# Designing a minibinder against a Treponema YbjN domain-containing protein

How does a small helical protein grip a surface that is both acidic and greasy? This site mixes aspartates and glutamates with aromatic and aliphatic side chains, spread over helices, strands and loops. Carboxylates give up favorable contacts with water when a partner covers them, while nonpolar groups need a close fit. A binder must meet both demands at once.

The target is a YbjN domain-containing protein from Treponema, possibly just one domain of it, and the binder has 66 residues. The structures and binding effects here are a prediction model's presumably sensible guesses, and none has been measured.

Target sequence: MFLFSVFNAFAEDLQSSNISAKTLLKLLNSDYAGSAIIDEDGDIKIKDDGLSLYVEVDDKRDVLKFYAIWKKSDTISSARLFKILNQWNTDTIFTTVFSYEDCIYLNYFLCTDGGINSDNFNGTLDWLFSIMSGFDEYLEGEDAI

Starting binder: DKEELRRKLDEAIDDPEELERINLEYAEENGISPKRMRYLFRMLARARERGSAAGAYQAAMATFNL

Folding the sequences together gives this model.
């Protein structure tokens, strides 16, 4: 639920000071709650249909980092990989993709200054899984993974 | 093609029902995978619940890499 201006007292699902892996886990809707855990690094791991998304809470800077990781194929050259990742970045808003060492990453950062609610958290997950599913197919079609 | 898709979406910018139709038509024409179709349906359902043309446009951006 989104809150409006000064005339209405607004209630947010979570104020910035109350955002943690545990409290975010409780915001997950039925699409995500059944497969979500807090991993050994303290990040939320959400697995859906073979895709895994991680959510790292940076409470000191009021930021959520959403990220996904793929292992790079042994056969793609760095030059070709840079071209296909750059093309994806120019065609897609919202996320940033890049390669580092043996992996390919997808990142998105959400500012939580001012709080967060279940609708924008789950809505962000919907977008990210859609983008990830397309990126996964793109990487497979290019033999990058 | 993506330029035509963007033009159709722009023409329907304030019409969430038409934006939904354009999404589904393009998805069918391009034969997107069942997995991608499920995520598209999730976004369109949320947009419909809210009457959100912006949400339906954004579904196309996320799904079709616009």
């Amino acid at each position: 639920m989104f809150l409006f201006s000064v005339f209405n007292a607004f209630a947010e699902d979570l104020q910035s000071s109350n955002i943690s892996a545990k409290t975010l886990l409780k915001l997950l809707n039925s699409d995500y709650a059944g497969s979500a855990i807090i991993d050994e690094d303290g990040d939320i791991k959400i697995k859906d249909d073979g895709l895994s998304l991680y959510v790292e809470v940076d409470d000191k800077r009021d930021v959520l980092k959403f990220y996904a990781i793929w292992k790079k194929s042994d056969t793609i050259s760095s030059a070709r990989l840079f071209k296909i990742l750059n093309q994806w970045n120019t065609d897609t808003i919202f996320t940033t993709v890049f390669s580092y060492e043996d992996c390919i990453y997808l990142n998105y950062f959400l500012c939580t200054d001012g709080g967060i609610n279940s609708d924008n958290f789950n809505g962000t997950l919907d977008w990210l899984f859609s983008i990830m599913s397309g990126f996964d197919e793109y990487l497979e079609g290019e033999d990058a993974i | 093609d993506k330029e035509e898709l963007r033009r159709k979406l722009d023409e329907a910018i304030d019409d969430p029902e038409e934006l939904e139709r354009i999404n589904l038509e393009y998805a069918e024409e391009n034969g997107i995978s069942p997995k991608r179709m499920r995520y598209l349906f999730r976004m369109l359902a949320r947009a419909r619940e809210r009457g959100s043309a912006a949400g339906a446009y954004q579904a196309a951006m996320a799904t079709f890499n616009l």

The binder meets the target mainly through its helices 3 and 4. Every replacement is in the binder, and each variant is built on and compared with the current lead, initially the starting design.

## Helix 3 and the loop before it

What does R36→M do in helix 3? Predicted affinity decreases. The arginine rests against target S133 and forms a salt bridge with target E137. Methionine still reaches E137 and touches target G134, but has no charge to pair, which probably explains the loss. Binder R46 also slips off target N122.

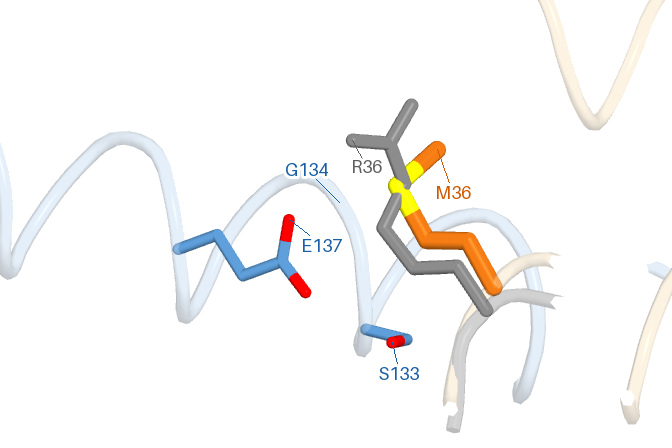
R36→M near target S133, G134 and E137, with the old side chain gray, the new one orange and the target's residues blue. Each close-up shows one of several predicted models, with close polar atoms joined by dashes; the discussion ignores those that don't recur across predictions.

How does Y39→R, also in helix 3, fare? Predicted binding is greatly reduced. The tyrosine hydrogen-bonds to the side chain and backbone of target D48, while lying against target L51, F129, S130 and S133. With arginine, the model cannot place the binder reliably. A flexible cation seems a poor substitute for a ring in this partly nonpolar pocket.

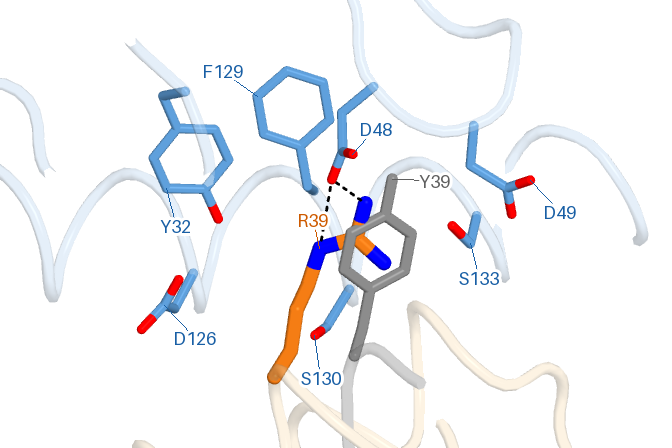
Y39→R among target D48, F129, S130 and S133.

What about Y39→W/R46→K, both in helix 3? The variant underperforms in silico. Tryptophan keeps a hydrogen bond to target D48 and gains target Y32, but loses the D48 backbone bond and contact with L51 and S133. Lysine retains the salt bridge to target D126 and adds one to D31, while leaving N122 and G123. Binder R42 and T63 also lose their hydrogen bonds to target Y32 and S130, respectively. Either replacement could be responsible.

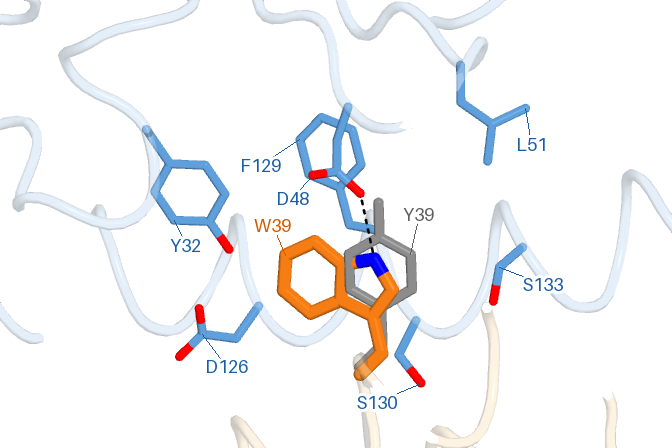
Y39→W with target Y32, D48, L51 and F129.

Does S33→K, in the loop before helix 3, matter? It is predicted to be neutral. Serine's hydrogen bond to target E137 gives way to simple contact, and binder R36 sits less snugly against that glutamate. The added charge forms no salt bridge, so the lead keeps its serine.

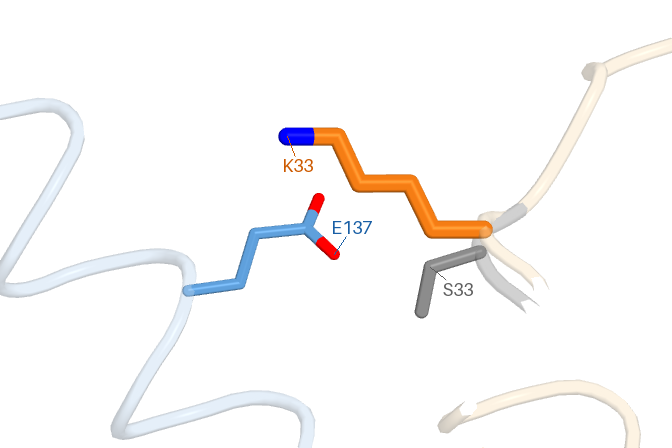
S33→K beside target E137.

What happens with R36→W? The predicted effect is strongly negative. Arginine pairs with target E137, whereas the tryptophan variant yields no trustworthy binding arrangement. As with methionine, the charge is gone, and the rigid ring may also fit badly against the target helix.

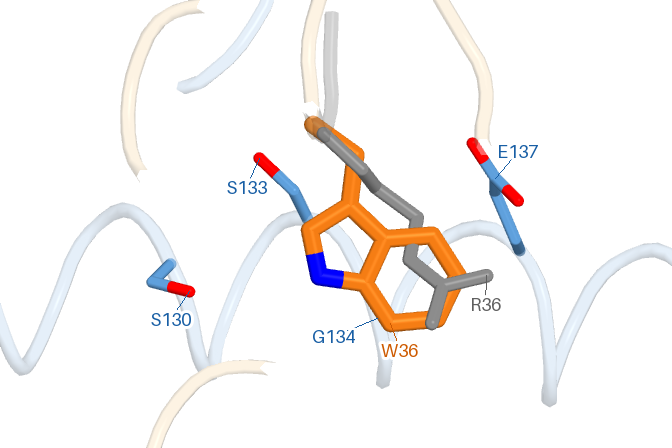
R36→W facing target S133, G134 and E137.

## Helix 4, the tail and the middle of helix 3

What comes of T63→S in helix 4? Predicted binding is essentially unchanged. Threonine hydrogen-bonds to target S130, which serine only grazes. That bond apparently contributes little, and the replacement is not carried forward.

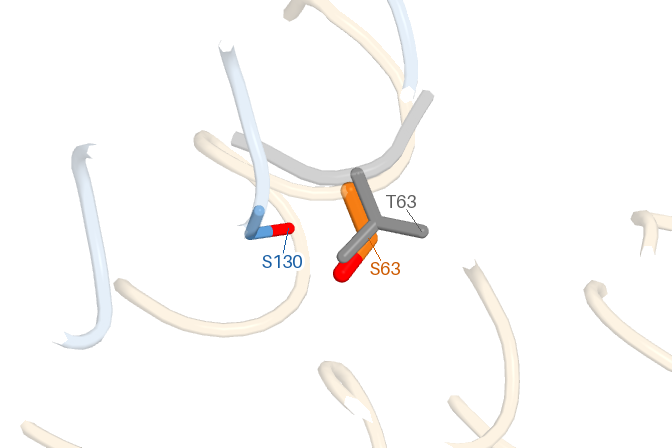
T63→S next to target S130.

How does R46→P affect the design? It is predicted to be highly deleterious. The arginine lies along target N122 and G123 and pairs with D126, but with proline the complex becomes uncertain. Proline removes the charge and lacks the backbone NH that a helix needs, so it may disturb helix 3 itself.

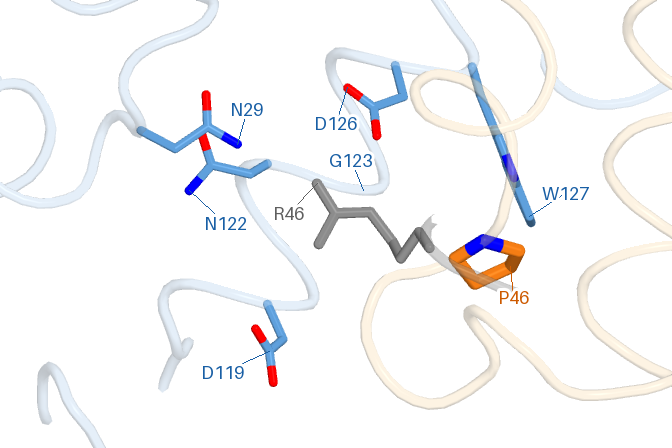
R46→P, laid onto the earlier design's pose, near target N122, G123 and D126.

What follows from R42→E/N65→F? Predicted affinity decreases sharply. In helix 3, R42 forms salt bridges with target D31 and D48 and a hydrogen bond with Y32. In the C-terminal tail, N65 touches target W88 and D91 and hydrogen-bonds to T92. The variant has no dependable modelled position. Repulsion between glutamate and the aspartates is a plausible cause, but the phenylalanine's share is unknown.

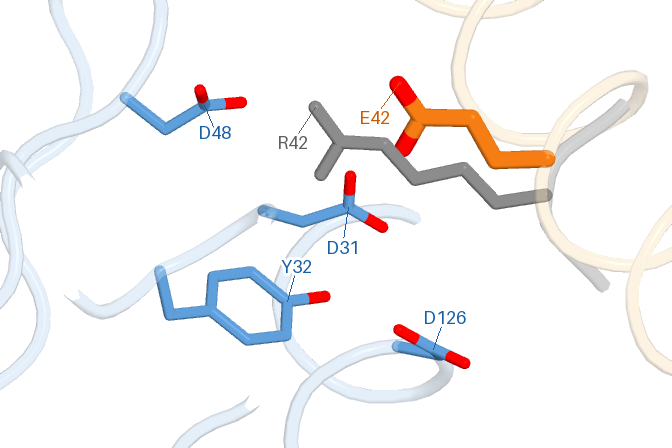
R42→E with target D31, Y32 and D48.

## The patch around target D49

What does R38→K do in helix 3? The variant outperforms the current lead in silico. Arginine pairs with target D49 alone, while lysine keeps that interaction and also bridges to target D48. Its compact charged tip may sit more easily between the neighboring carboxylates. This variant becomes the current lead.

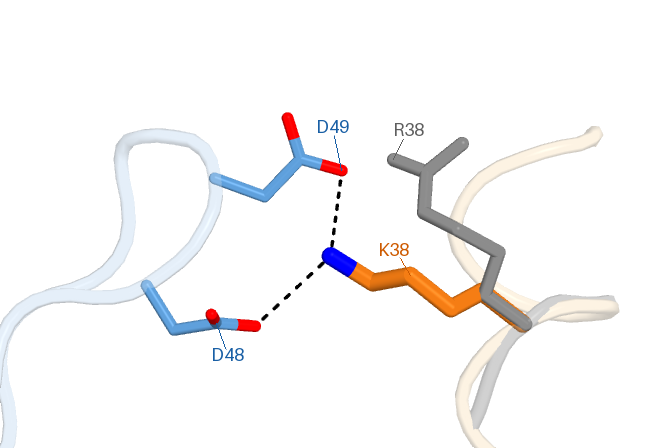
R38→K beside target D48 and D49.

And K35→R, one helical turn away? Predicted affinity increases. Both side chains lie against target D49 and hydrogen-bond to its backbone. Arginine trades contact with target S133 for L51 and adds a salt bridge to D136. Its broad guanidinium group can donate hydrogen bonds in several directions, which likely lets it link the target's loop and helix. R35 joins K38 in the current lead.

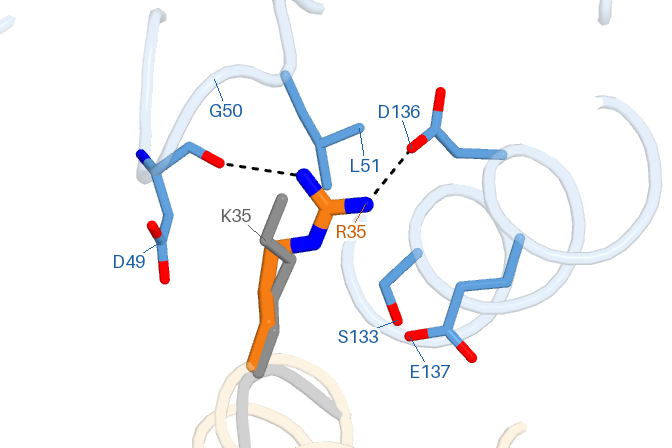
K35→R among target D49, L51, S133 and D136.

## Around target I93 and W127

Does L66→V at the C-terminus change anything? It is predicted to be neutral. Leucine only brushes target D91 and I93, and valine makes no lasting contact. Binder N65 also loses touch with target W88, at no evident cost. This end seems peripheral, and L66 stays.

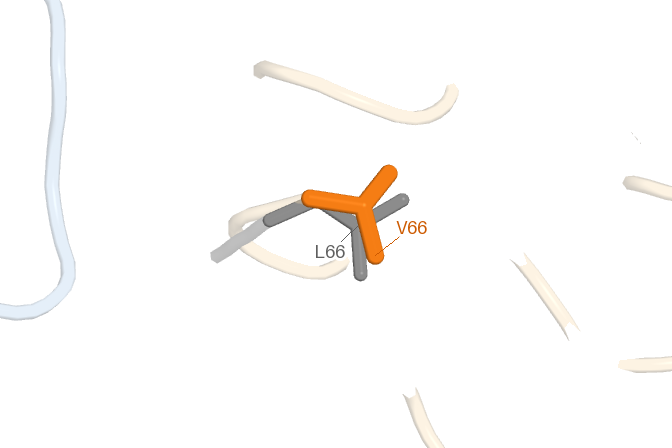
L66→V, with no target residue close enough to be drawn.

How does M43→N/A62→V fare? Predicted binding is improved. In helix 3, methionine touches target D126, W127 and S130, while asparagine contacts only D126 and hydrogen-bonds to its backbone. In helix 4, valine keeps alanine's contacts with target W127 and I131 and extends to F94. A new polar bond and a better-filled hydrophobic patch could each help, though their effects cannot be separated. Both replacements enter the current lead.

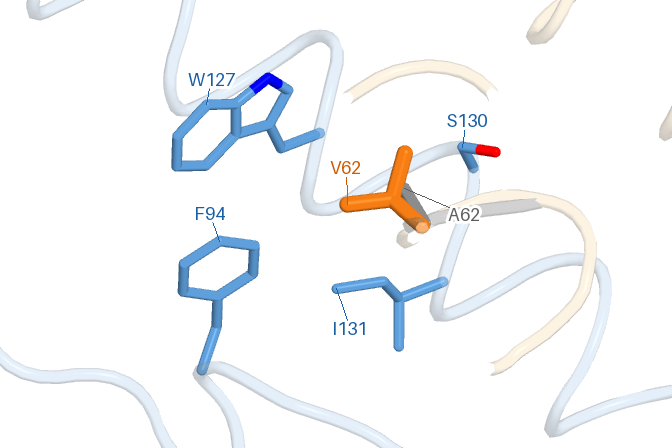
A62→V against target F94, W127 and I131.

## The charged face of helix 3

What is the effect of K38→V? The predicted effect is negative. Lysine's salt bridges to target D48 and D49 disappear, and valine does not stay in contact with the target. Taken with the earlier arginine, this suggests that the position needs both reach and positive charge.

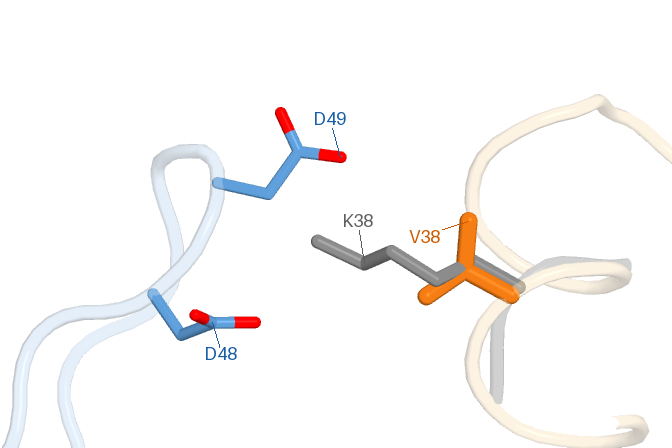
K38→V opposite target D48 and D49.

What does R35→M bring? The variant underperforms in silico. Methionine retains contact with target D49 and L51 and picks up S133, but gives up the D49 backbone hydrogen bond and the D136 salt bridge. Covering this surface seems to be worth less than satisfying its polar groups.

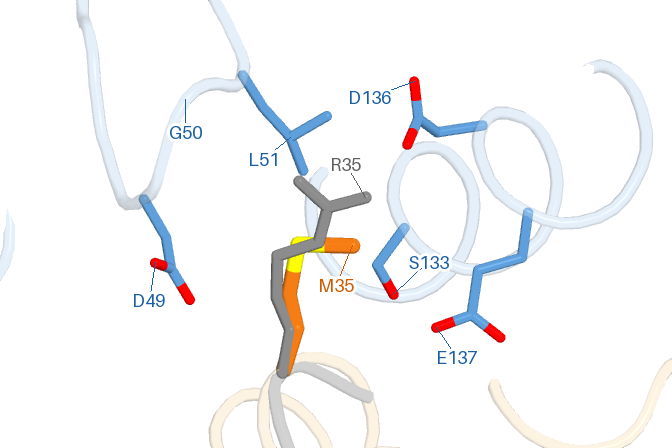
R35→M near target D49, L51, S133 and D136.

How about N43→K? Predicted binding is greatly reduced. Lysine touches target D126 and W127, but loses asparagine's backbone hydrogen bond and forms no salt bridge. Binder R42 shifts against target Y32 and D126, binder R46 leaves target N122 and G123 while pairing with D31, and binder V62 loses target F94. An unpaired cation beside R42 and R46 may unsettle the interface, even on an acidic target.

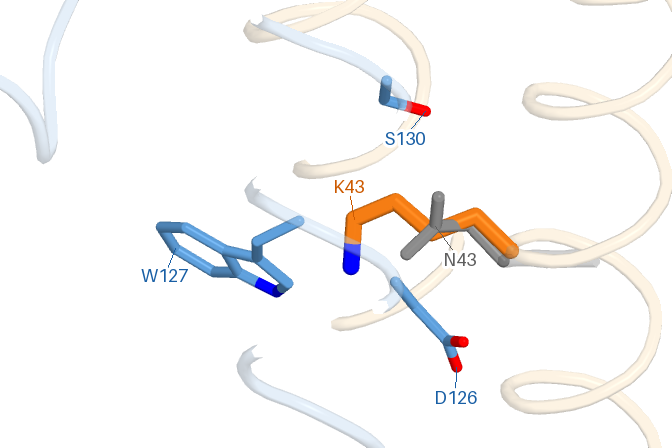
N43→K with target D126, W127 and S130.

What happens with R50→L, farther along helix 3? Predicted affinity is about the same. Arginine forms a salt bridge with target D119, which leucine hardly reaches. The contacts do not explain this tolerance, though a pair at the edge of an interface may gain little over staying in water. The lead keeps R50.

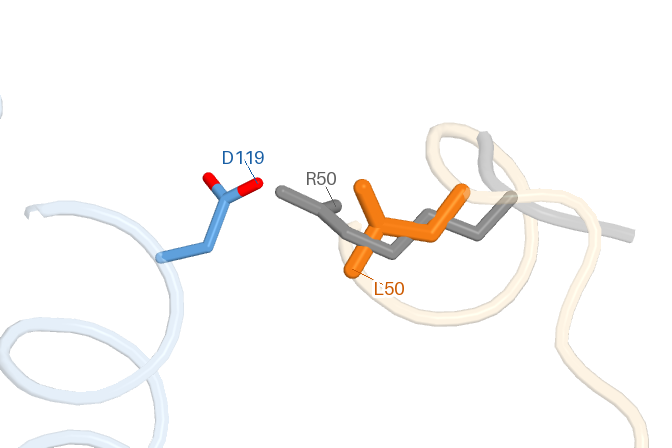
R50→L next to target D119.

## Across the interface

What results from R35→H/N43→R? The pair is predicted to be strongly deleterious. Histidine hydrogen-bonds to target D49, but lacks the bond to its backbone and the salt bridge to D136. R43 leaves target D126 for W127. Binder R36 and K38 also lose their salt bridges to target E137 and D49, respectively. The result fits the earlier trouble with a cation at 43, although histidine may contribute too.

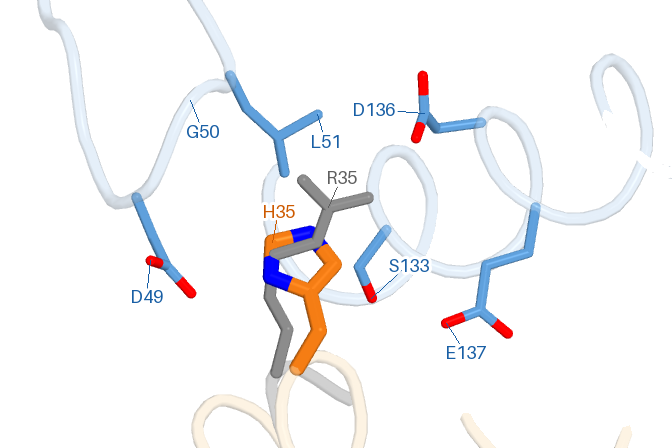
R35→H among target D49, L51, S133 and D136.

How does R46→Y/L66→Y compare? The variant underperforms by a wide margin in silico. Y46 hydrogen-bonds to the backbone of target D119, abandoning arginine's contacts with N122 and G123 and its salt bridge with D126. Y66 finds no stable partner, while binder V62 gains a backbone hydrogen bond to target S130. Position 46 is the likelier cause, since 66 has so little contact, but this variant does not isolate it.

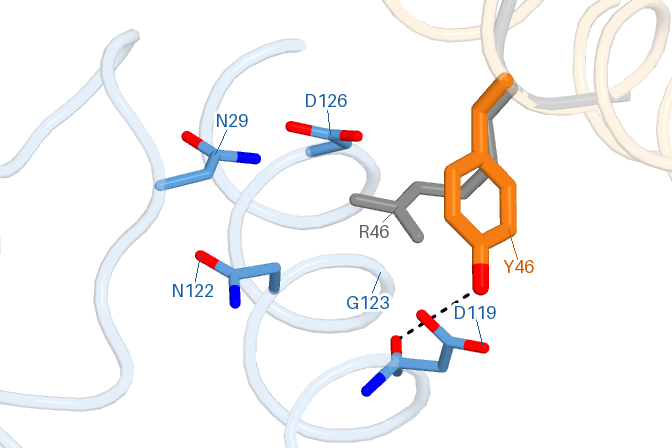
R46→Y near target D119, N122, G123 and D126.

What does R35→F/M61→A do? Predicted affinity decreases. Phenylalanine lies against target D49, L51, S133 and E137 without arginine's hydrogen bond or salt bridge. In helix 4, alanine scarcely reaches target I93, which methionine contacts. Binder R36 also loses its salt bridge to target E137. Both polar and nonpolar interactions are lost, so neither replacement can be blamed alone.

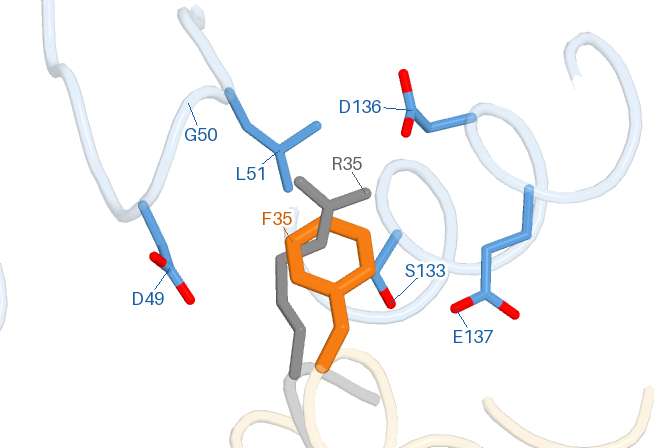
R35→F with target D49, L51, S133 and E137.

## What this target wants from a binder

The best design carries K35→R/R38→K/M43→N/A62→V. Its predicted binding is greatly improved over the start, and its interface is modelled with confidence.

Final binder: DKEELRRKLDEAIDDPEELERINLEYAEENGISPRRMKYLFRNLARARERGSAAGAYQAAMVTFNL

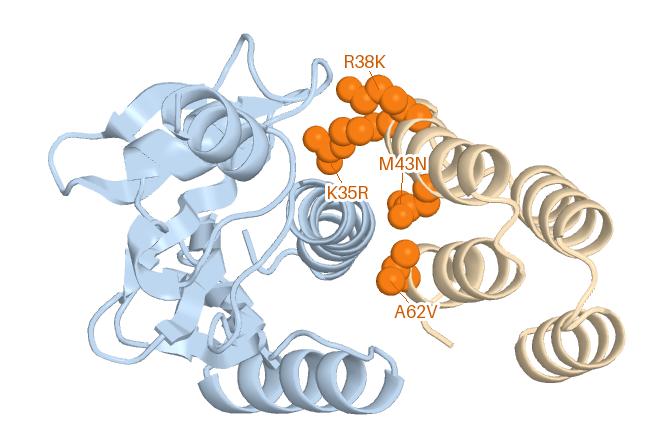
The whole final complex, with the target pale blue, the binder pale orange and the side chains that differ from the start as orange spheres.

The predictions favor a helix 3 whose positive charges each meet a carboxylate. That means arginine at 35 for target D136 and the D49 backbone, arginine at 36 for target E137, and lysine at 38 for target D48 and D49. They also support keeping R42 for target D31 and D48, and R46 for target D126, though the evidence there comes from paired replacements or proline.

Among these charges, tyrosine is favored at 39, where it combines hydrogen bonds to target D48 with a ring against L51 and F129. Position 43 appears to suit an uncharged residue such as asparagine. Helix 4 supplies nonpolar contact, with V62 against target F94, W127 and I131, and M61 against target I93. N43 and V62 are supported only as a pair. Positions 33, 50, 63 and 66 each tolerate the single replacement tried.

The predictions argue against uncharged side chains at 35, 36 and 38, proline within helix 3, and probably an acid at 42. They also argue against cations at 39 and 43: even on this acidic surface, positive charge seems to help only where it fits and finds a partner.